The starting design is a 76-residue minibinder that lays two helices against a winged helix-turn-helix domain-containing protein from Dokdonella. All structures and outcomes here come from computation, with nothing measured at the bench.

Target: MRSPITYLFDDFRLDRSARELRRDGVPVTVPTRVFDCLLYLIENRERAVGRDELVAALWGRVDVSDAQLGQIVLRARRAIGDDGNDQRYIRTMPKFGYRWLA

Starting design: QPPFTEEDREDFEMDIVELKELREQAEALQKLLEQMNPDDKEKRKKIEAQLKYIRREIKIFKEVLAEKAEAMRAAQ

Backbone model:
């Protein structure tokens, strides 16, 4: 039996079981792969997540370009009011991957 | 595996919509910058940083669209 898991940060709520992102109680619509990106980074927030690991988690395969991965991360940032300049929640780890900061 | 699962199609459609939106945002910020008082250095610097970020995002979206178009062509 799986416990309900909800992650809270600022005014956002990410519900693992419902696969739902909300801001101030209002649903935020995101593509499937964007939701999975947020969830994976949050669930592995104790460490940096490498590019190949994240690609495998999001696509189920390894031959995905850095540009395609970067695009999903950019969408994830936008969905939660982050940006690539300030990187409050998703930090780029140069030449390695990404990390959840909140 | 072919490049277009249902999730890949969802991503591709979002690529097109978001690229259009990013281009519109960049155009709006560029016009704002052209109309601003040149002596508002701090405000201009913030807008220039936003524009630089958005232009980098546009470049990434264009690269991904080109890659996906090439993959589609190769799969036929």
């Amino acid at each position: 039996m799986r416990s309900p898991i909800t992650y809270l940060f600022d005014d956002f709520r990410l519900d693992r079981s419902a696969r739902e992102l909300r801001r101030d109680g209002v649903p935020v619509t995101v593509p499937t792969r964007v939701f999975d990106c947020l969830l994976y980074l949050i669930e592995n927030r104790e460490r940096a997540v490498g590019r190949d690991e994240l690609v495998a988690a999001l696509w189920g395969r390894v031959d995905v370009s850095d540009a395609q991965l970067g695009q999903i991360v950019l969408r994830a940032r936008r969905a939660i009011g982050d940006d690539g300049n300030d990187q409050r929640y998703i930090r780029t780890m140069p030449k390695f991957g990404y990390r959840w900061l909140a | 595996q072919p490049p277009f699962t249902e999730e890949d199609r969802e991503d591709f459609e979002m690529d097109i919509v978001e690229l259009k939106e990013l281009r519109e945002q960049a155009e709006a910020l560029q016009k704002l910058l052209e109309q601003m008082n040149p002596d508002d250095k701090e405000k201009r610097k913030k807008i220039e940083a936003q524009l630089k970020y958005i232009r980098r995002e546009i470049k990434i979206f264009k690269e991904v669209l080109a890659e996906k178009a090439e993959a589609m062509r190769a799969a036929q």

The binder's first helix presents a largely acidic face. Its Glu7, Asp8 and Asp11 form salt bridges with target Arg33, and Asp8 also pairs with target Arg61. Glu10 and Met14 rest against target Pro31, while Asp15 and Glu18 pair with target Arg75. On the second helix, Tyr53, Ile60, Phe61 and Val64 cover a stretch that includes target Ala67, Gln68, Gln71 and Leu74. Binder Glu57 pairs with target Arg78, and binder Glu67 hydrogen-bonds to target Ser65.

Each design below is built on, and compared with, the current lead, meaning the best design up to that point.

## Design 1: Glu7 to Lys

Swapping binder Glu7 to Lys gives higher predicted affinity. The glutamate pairs with target Arg33 but also sits near the negative charge of target Asp36. Lysine forms a salt bridge with Asp36 and lies along target Thr32 and Arg33. Turning a repulsion into an attraction probably explains the gain, even though binder Asp8 lets go of target Arg61 and binder Asp15 loses a hydrogen bond to target Gln71. This becomes the current lead.

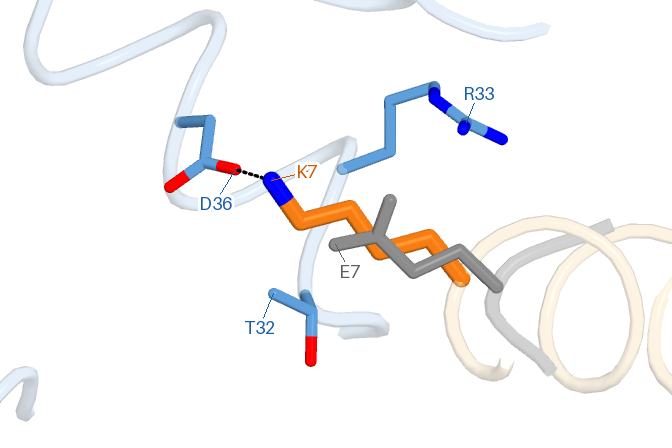
Binder Glu7 to Lys beside target Thr32, Arg33 and Asp36, with the old side chain in gray, the new one in orange and target residues in blue. The close-ups each come from a single predicted structure, whose polar contacts are dashed; only those that persist from model to model count as bonds in the text.

## Design 2: Asp15 to Gly

Binder Asp15 to Gly is predicted to destabilize the complex. The aspartate's salt bridge with target Arg75 disappears, and glycine hardly reaches that residue. Binder Asp11 picks up Arg75, but apparently does not make up the difference. Glycine also tends to loosen a helix, which may add to the cost. The current lead stays.

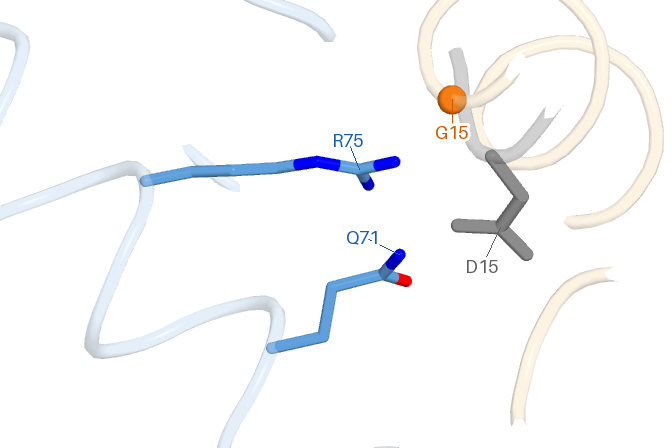
Binder Asp15 to Gly, with target Gln71 and Arg75.

## Design 3: Asp11 to Trp, Phe61 to Gln

With binder Asp11 swapped to Trp and Phe61 to Gln, predicted affinity is far lower. No reliable binding pose emerges, so only the old contacts can guide us. Asp11 forms a salt bridge with target Arg33, whereas Phe61 only grazes target Gln71 and Arg75. Putting a large neutral ring in place of that charged partner is the likelier problem, though the swaps are not tested separately. Both are dropped.

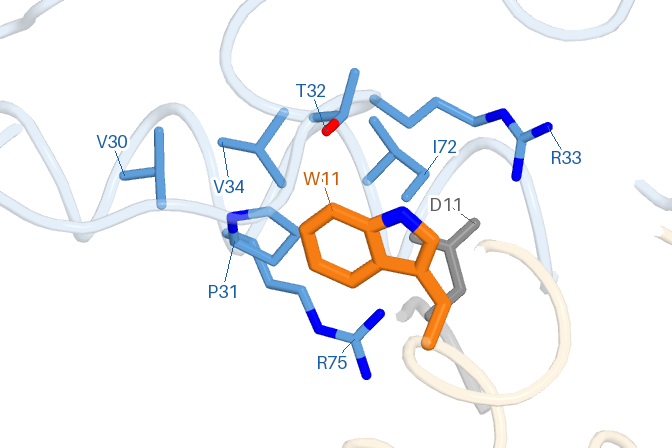
Binder Asp11 to Trp laid onto the earlier design's pose, with target residues including Pro31, Arg33 and Arg75.

## Design 4: Phe61 to Trp, Val64 to Tyr

Changing binder Phe61 to Trp and Val64 to Tyr is predicted to destabilize the complex severely. In the current lead, the compact valine nestles among target Ala67, Gln68 and Gln71. Both swaps add bulk to the same face of the second helix and may keep it from seating, but the variant has no dependable pose in which to check. Neither is kept.

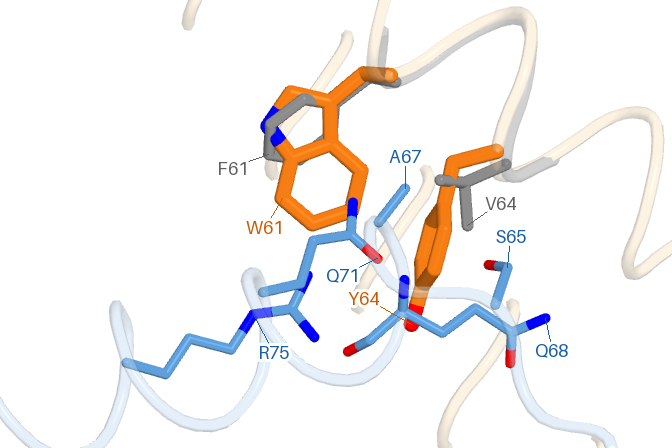
Binder Val64 to Tyr and Phe61 to Trp laid onto the earlier design's pose, with target Ser65, Ala67, Gln68, Gln71 and Arg75.

## Design 5: Val64 to Tyr, Glu67 to Asn

Binder Val64 to Tyr, now with Glu67 to Asn, sends predicted affinity sharply lower. The glutamate hydrogen-bonds to target Ser65 and Gln68, which a shorter asparagine may struggle to reach. The variant's placement is again uncertain. Tyr64 is shared with the previous design, making crowding a suspect, and the current lead is unchanged.

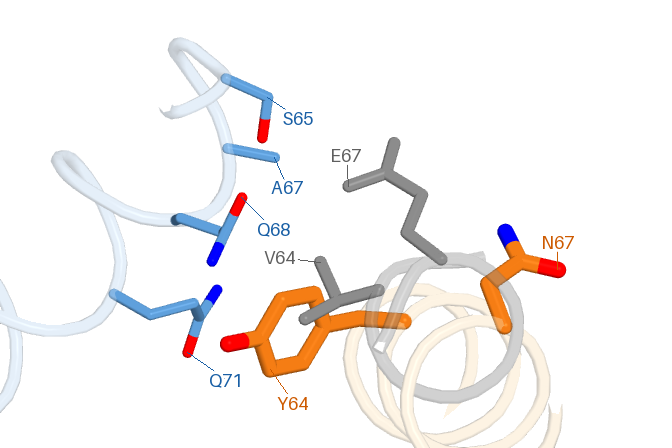
Binder Val64 to Tyr and Glu67 to Asn, with target Ser65, Ala67, Gln68 and Gln71.

## Design 6: Met14 to Ser, Lys68 to Tyr

Together, binder Met14 to Ser and Lys68 to Tyr are predicted to stabilize the complex. Methionine simply leans on target Pro31 and Arg75, while serine keeps the Pro31 contact and hydrogen-bonds to Arg75. Tyrosine lies against target Gln68, as the lysine does, and adds a hydrogen bond to it. Binder Asp15 also regains its bond to target Gln71.

Each new hydroxyl-bearing side chain finds a polar partner, so either or both could be responsible. The pair enters the current lead.

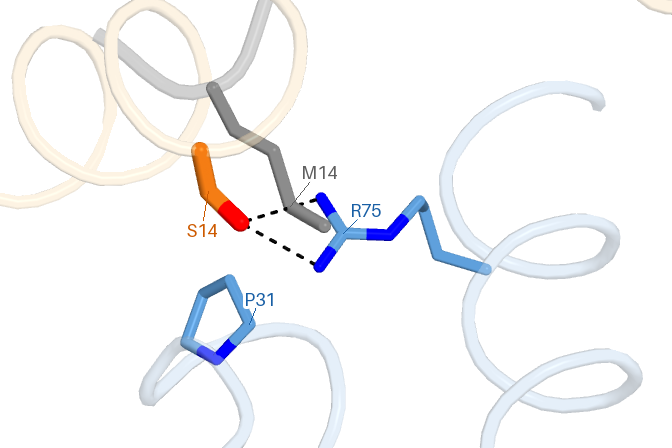
Binder Met14 to Ser, with target Pro31 and Arg75.

## Design 7: Glu10 to Arg, Val64 to Tyr

Predicted affinity is much lower when binder Glu10 goes to Arg and Val64 to Tyr. The glutamate sits against target Pro31 and Thr32, hydrogen-bonding to both the side chain and backbone of the threonine. Arginine cannot accept hydrogen bonds as a carboxylate does, and it brings positive charge toward the region of target Arg33. With Tyr64 also present and no trustworthy pose, the blame cannot be divided. Both swaps are discarded.

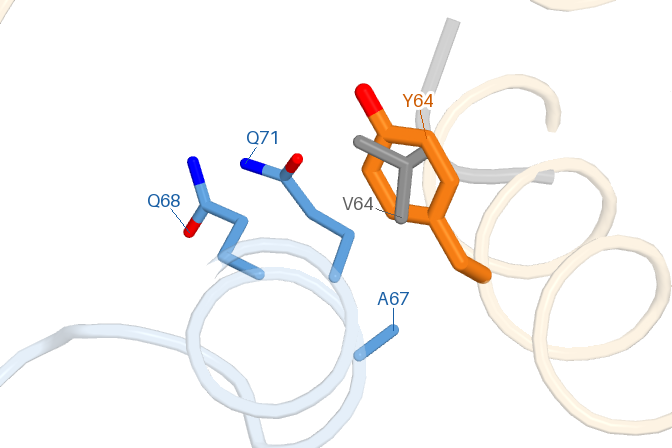
Binder Val64 to Tyr, with target Ala67, Gln68 and Gln71.

## Design 8: Gln50 to Lys, Ile60 to Leu

Binder Gln50 to Lys plus Ile60 to Leu yields higher predicted affinity. Neither residue at position 50 makes lasting contact with the target here. At position 60, isoleucine just brushes target Gln71, whereas leucine settles against both Ala67 and Gln71. Leucine branches farther from the backbone and suits helices well, so a closer fit is a plausible explanation, although a contribution from Lys50 cannot be excluded. Both carry forward.

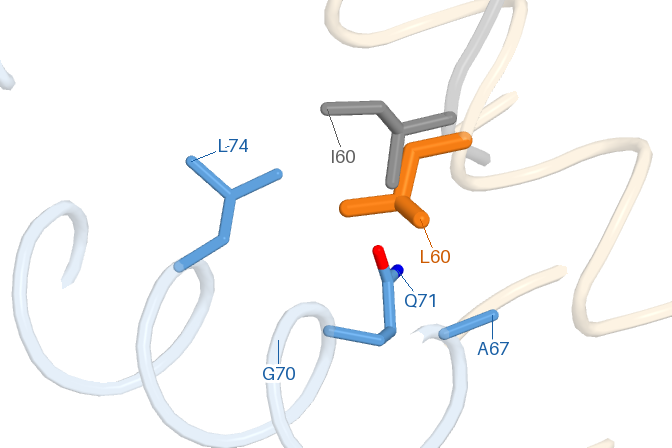
Binder Ile60 to Leu, with target Ala67, Gly70, Gln71 and Leu74.

## Design 9: Glu10 to His, Leu60 to Phe

Replacing binder Glu10 with His and Leu60 with Phe is predicted to destabilize the complex greatly. Histidine lacks the carboxylate that engages target Thr32, and a rigid phenyl ring may not fit where leucine meets target Ala67 and Gln71. These remain inferences, since the variant cannot be placed with confidence. The current lead keeps Glu10 and Leu60.

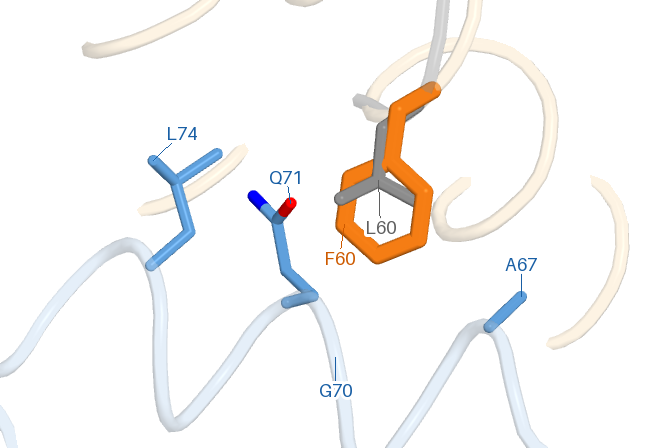
Binder Leu60 to Phe laid onto the earlier design's pose, with target Ala67, Gly70, Gln71 and Leu74.

## Design 10: Asp15 to Gly

On this newer background, binder Asp15 to Gly leaves predicted affinity about the same. Glycine gives up the hydrogen bond to target Gln71 and the salt bridge with target Arg75, and binder Glu18 and Glu57 lose salt bridges too. New contacts may compensate: binder Asp11 bonds to Arg75 through a backbone hydrogen bond, and binder Gln25 reaches target Arg78. The contacts do not clearly explain why this differs from design 2. Asp15 stays.

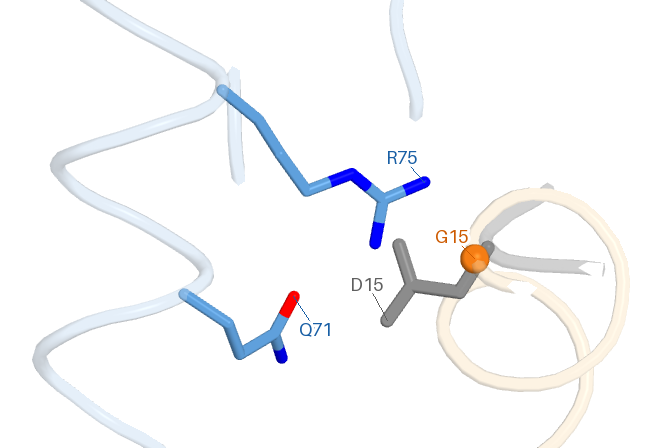
Binder Asp15 to Gly, with target Gln71 and Arg75.

## Design 11: Glu10 to Leu, Asp11 to Tyr

Swapping binder Glu10 to Leu and Asp11 to Tyr makes predicted affinity far lower. The pair removes the acids that hydrogen-bond to target Thr32 and pair with target Arg33, and no convincing pose remains. This polar patch seems poorly served by neutral, largely hydrophobic side chains, though neither swap is isolated. The design is set aside.

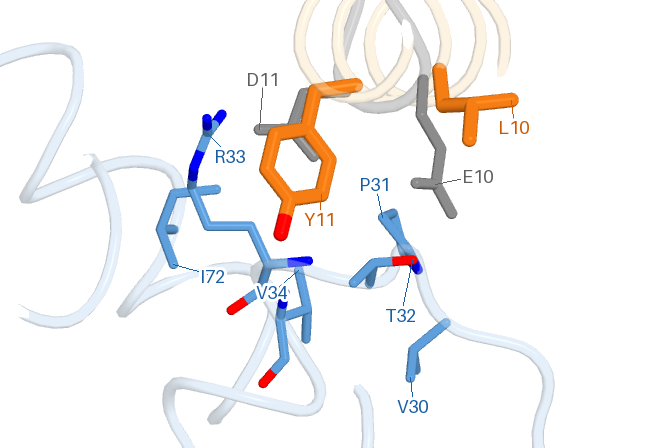
Binder Asp11 to Tyr and Glu10 to Leu laid onto the earlier design's pose, with target residues including Pro31, Thr32 and Arg33.

## Design 12: Phe61 to Asn

On its own, binder Phe61 to Asn is predicted to stabilize the complex. In the current lead the ring touches target Gln71, Leu74 and Arg75, while asparagine only skims Gln71. Binder Glu18 gains contact with target Arg78, but binder Glu67 and Tyr68 lose their hydrogen bonds to target Gln68.

With so much lost, the contacts do not account for the improvement. A smaller residue may let its neighbors settle more comfortably, but that is a guess. Asn61 joins the current lead.

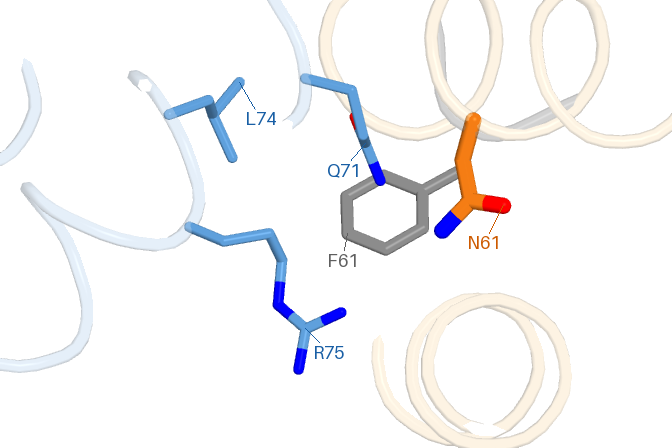
Binder Phe61 to Asn, with target Gln71, Leu74 and Arg75.

## Design 13: Asp15 to Gly

With Asn61 in place, binder Asp15 to Gly gives lower predicted affinity. The links to target Gln71 and Arg75 go, and neighboring binder Ser14 loses its own hydrogen bond to Arg75. Taken with designs 2 and 10, this suggests that the aspartate is useful, by an amount that depends on its surroundings. It is retained.

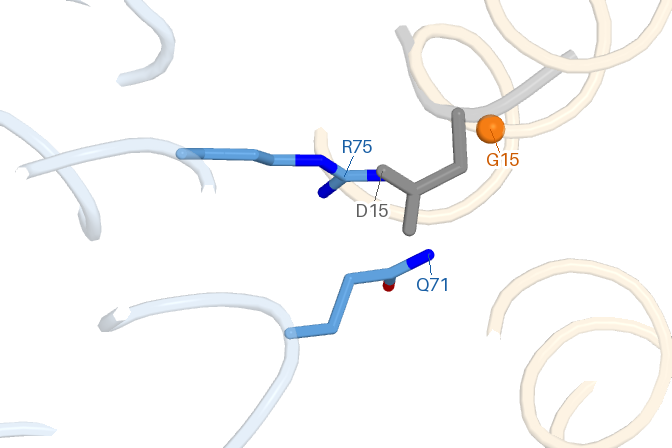
Binder Asp15 to Gly, with target Gln71 and Arg75.

## Design 14: Asp15 to Gln, Glu67 to Asn

Binder Asp15 to Gln combined with Glu67 to Asn is predicted to destabilize the complex by a wide margin. Glutamine still touches target Gln71 but makes neither the hydrogen bond to it nor the salt bridge with target Arg75. Asparagine falls short of the glutamate's hydrogen bond to target Ser65. Weakening polar links on both helices at once may explain the size of the drop. Neither swap is adopted.

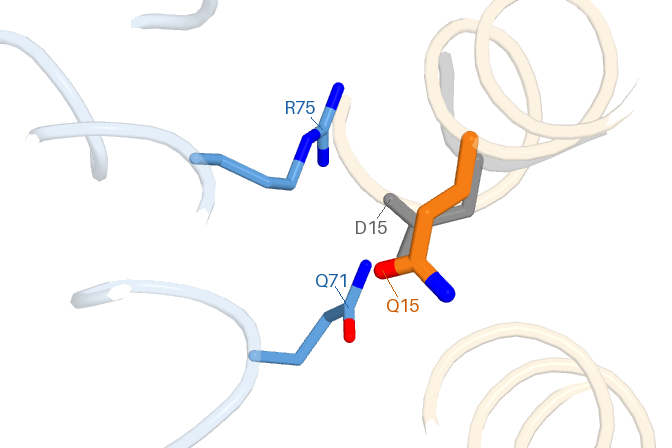
Binder Asp15 to Gln, with target Gln71 and Arg75.

## Design 15: Glu18 to Asp

Shortening binder Glu18 to Asp lowers predicted affinity. The charge is preserved, and aspartate forms salt bridges with both target Arg75 and Arg78. What goes missing is the way the longer glutamate lies along those arginines. That lost packing, perhaps with aspartate's weaker preference for helices, appears to outweigh the added charge pairing. Glu18 remains.

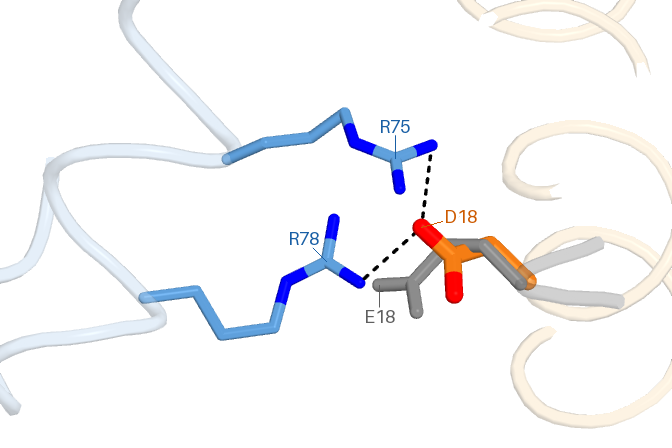
Binder Glu18 to Asp, with target Arg75 and Arg78.

## Design 16: Pro2 to Arg, Asp15 to Asn

Predicted affinity is lower with binder Pro2 swapped to Arg and Asp15 to Asn. Proline, in the binder's opening loop, rests against target Arg61, and arginine keeps that contact while placing positive charge next to positive charge. Asparagine resembles aspartate in shape but is neutral, and it makes only glancing contact with target Gln71 and Arg75. Either change could hurt, and the current lead stands.

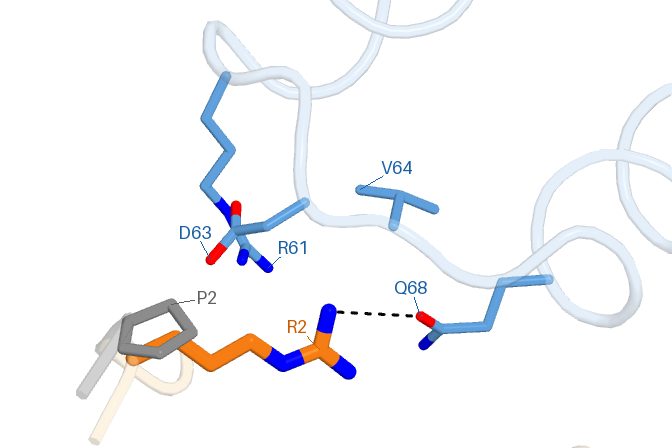
Binder Pro2 to Arg, with target Arg61, Asp63, Val64 and Gln68.

## Design 17: Glu18 to Arg, Glu57 to Arg

Turning binder Glu18 and Glu57 both into Arg is predicted to destabilize the complex drastically. Each glutamate pairs with target Arg78 in the current lead, so the swaps aim positive charges at an already positive surface. Repulsion is the natural reading, although the variant gives no credible pose to confirm it. Both are rejected.

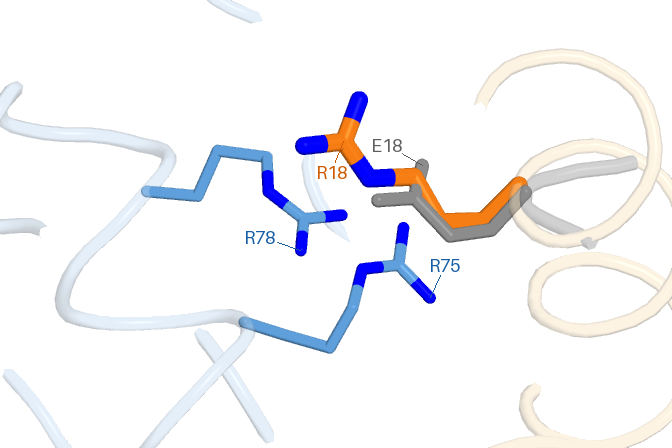
Binder Glu18 to Arg laid onto the earlier design's pose, with target Arg75 and Arg78.

## Design 18: Gln25 to Glu, Glu57 to Ala

Binder Gln25 to Glu together with Glu57 to Ala gives higher predicted affinity. Gln25 has no consistent partner, but Glu25 forms a salt bridge with target Arg78. Ala57 gives up its predecessor's bridge to that arginine while still touching target Leu74. Binder Leu22 now meets Arg78 as well, and binder Tyr53 trades a backbone hydrogen bond with target Gly84 for contact with target Asp83.

In effect, an acidic partner for Arg78 moves from the second helix to the first, which may offer better geometry. The swaps share the credit, and both are kept.

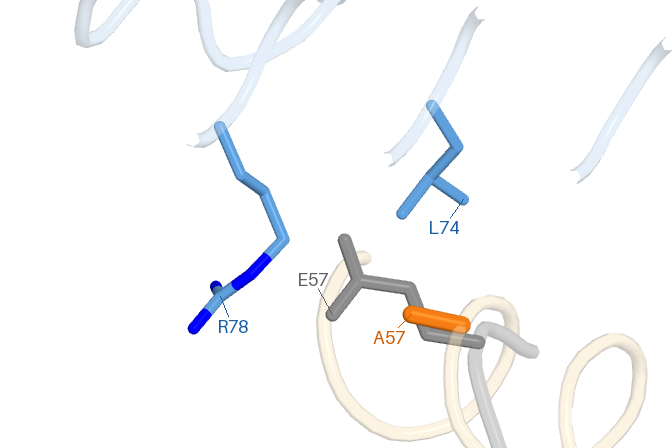
Binder Glu57 to Ala, with target Leu74 and Arg78.

## The resulting binder

Design 18 is the best overall, with a confidently modelled interface and far higher predicted affinity than the start. It carries Lys7, Ser14, Glu25, Lys50, Leu60, Asn61, Ala57 and Tyr68.

Final design: QPPFTEKDREDFESDIVELKELREEAEALQKLLEQMNPDDKEKRKKIEAKLKYIRRAIKLNKEVLAEYAEAMRAAQ

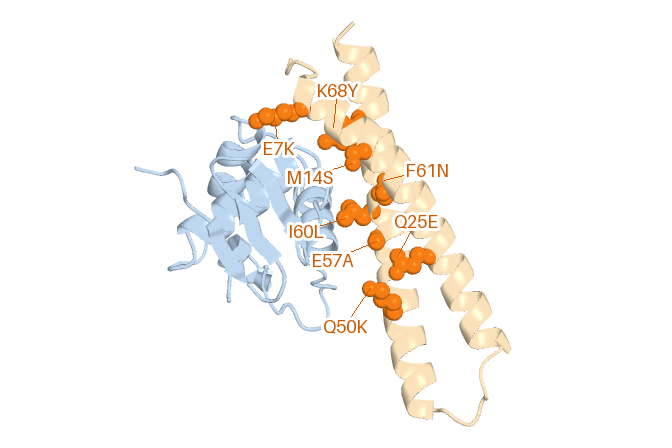
The whole final complex, with the target in pale blue, the binder in pale orange and side chains that differ from the start as orange spheres.

## What this target wants

The predictions favor an acidic first helix running along the target's arginines: binder Asp8 and Asp11 for target Arg33, Asp15 for target Arg75 and Gln71, and Glu18 and Glu25 for target Arg78. Length seems to matter as well as charge, with Glu preferred over Asp at position 18. Binder Glu10 supplies hydrogen bonds to target Thr32, and Ser14 to target Arg75. Position 7 is the exception, favoring a positive side chain that can pair with target Asp36.

On the second helix, the predictions favor modest nonpolar side chains, with binder Ala57, Leu60 and Val64 covering target Leu74, Ala67 and Gln71. Position 61 does better with a small polar Asn than with Phe. Binder Glu67 and Tyr68 add hydrogen bonds around target Ser65 and Gln68.

The things to avoid are aromatic rings at binder positions 60 and 64, loss of the acids at 10, 11 and 15, and arginines facing the target's own. Most of these warnings come from paired swaps, so they are firmer as a pattern than as verdicts on single residues.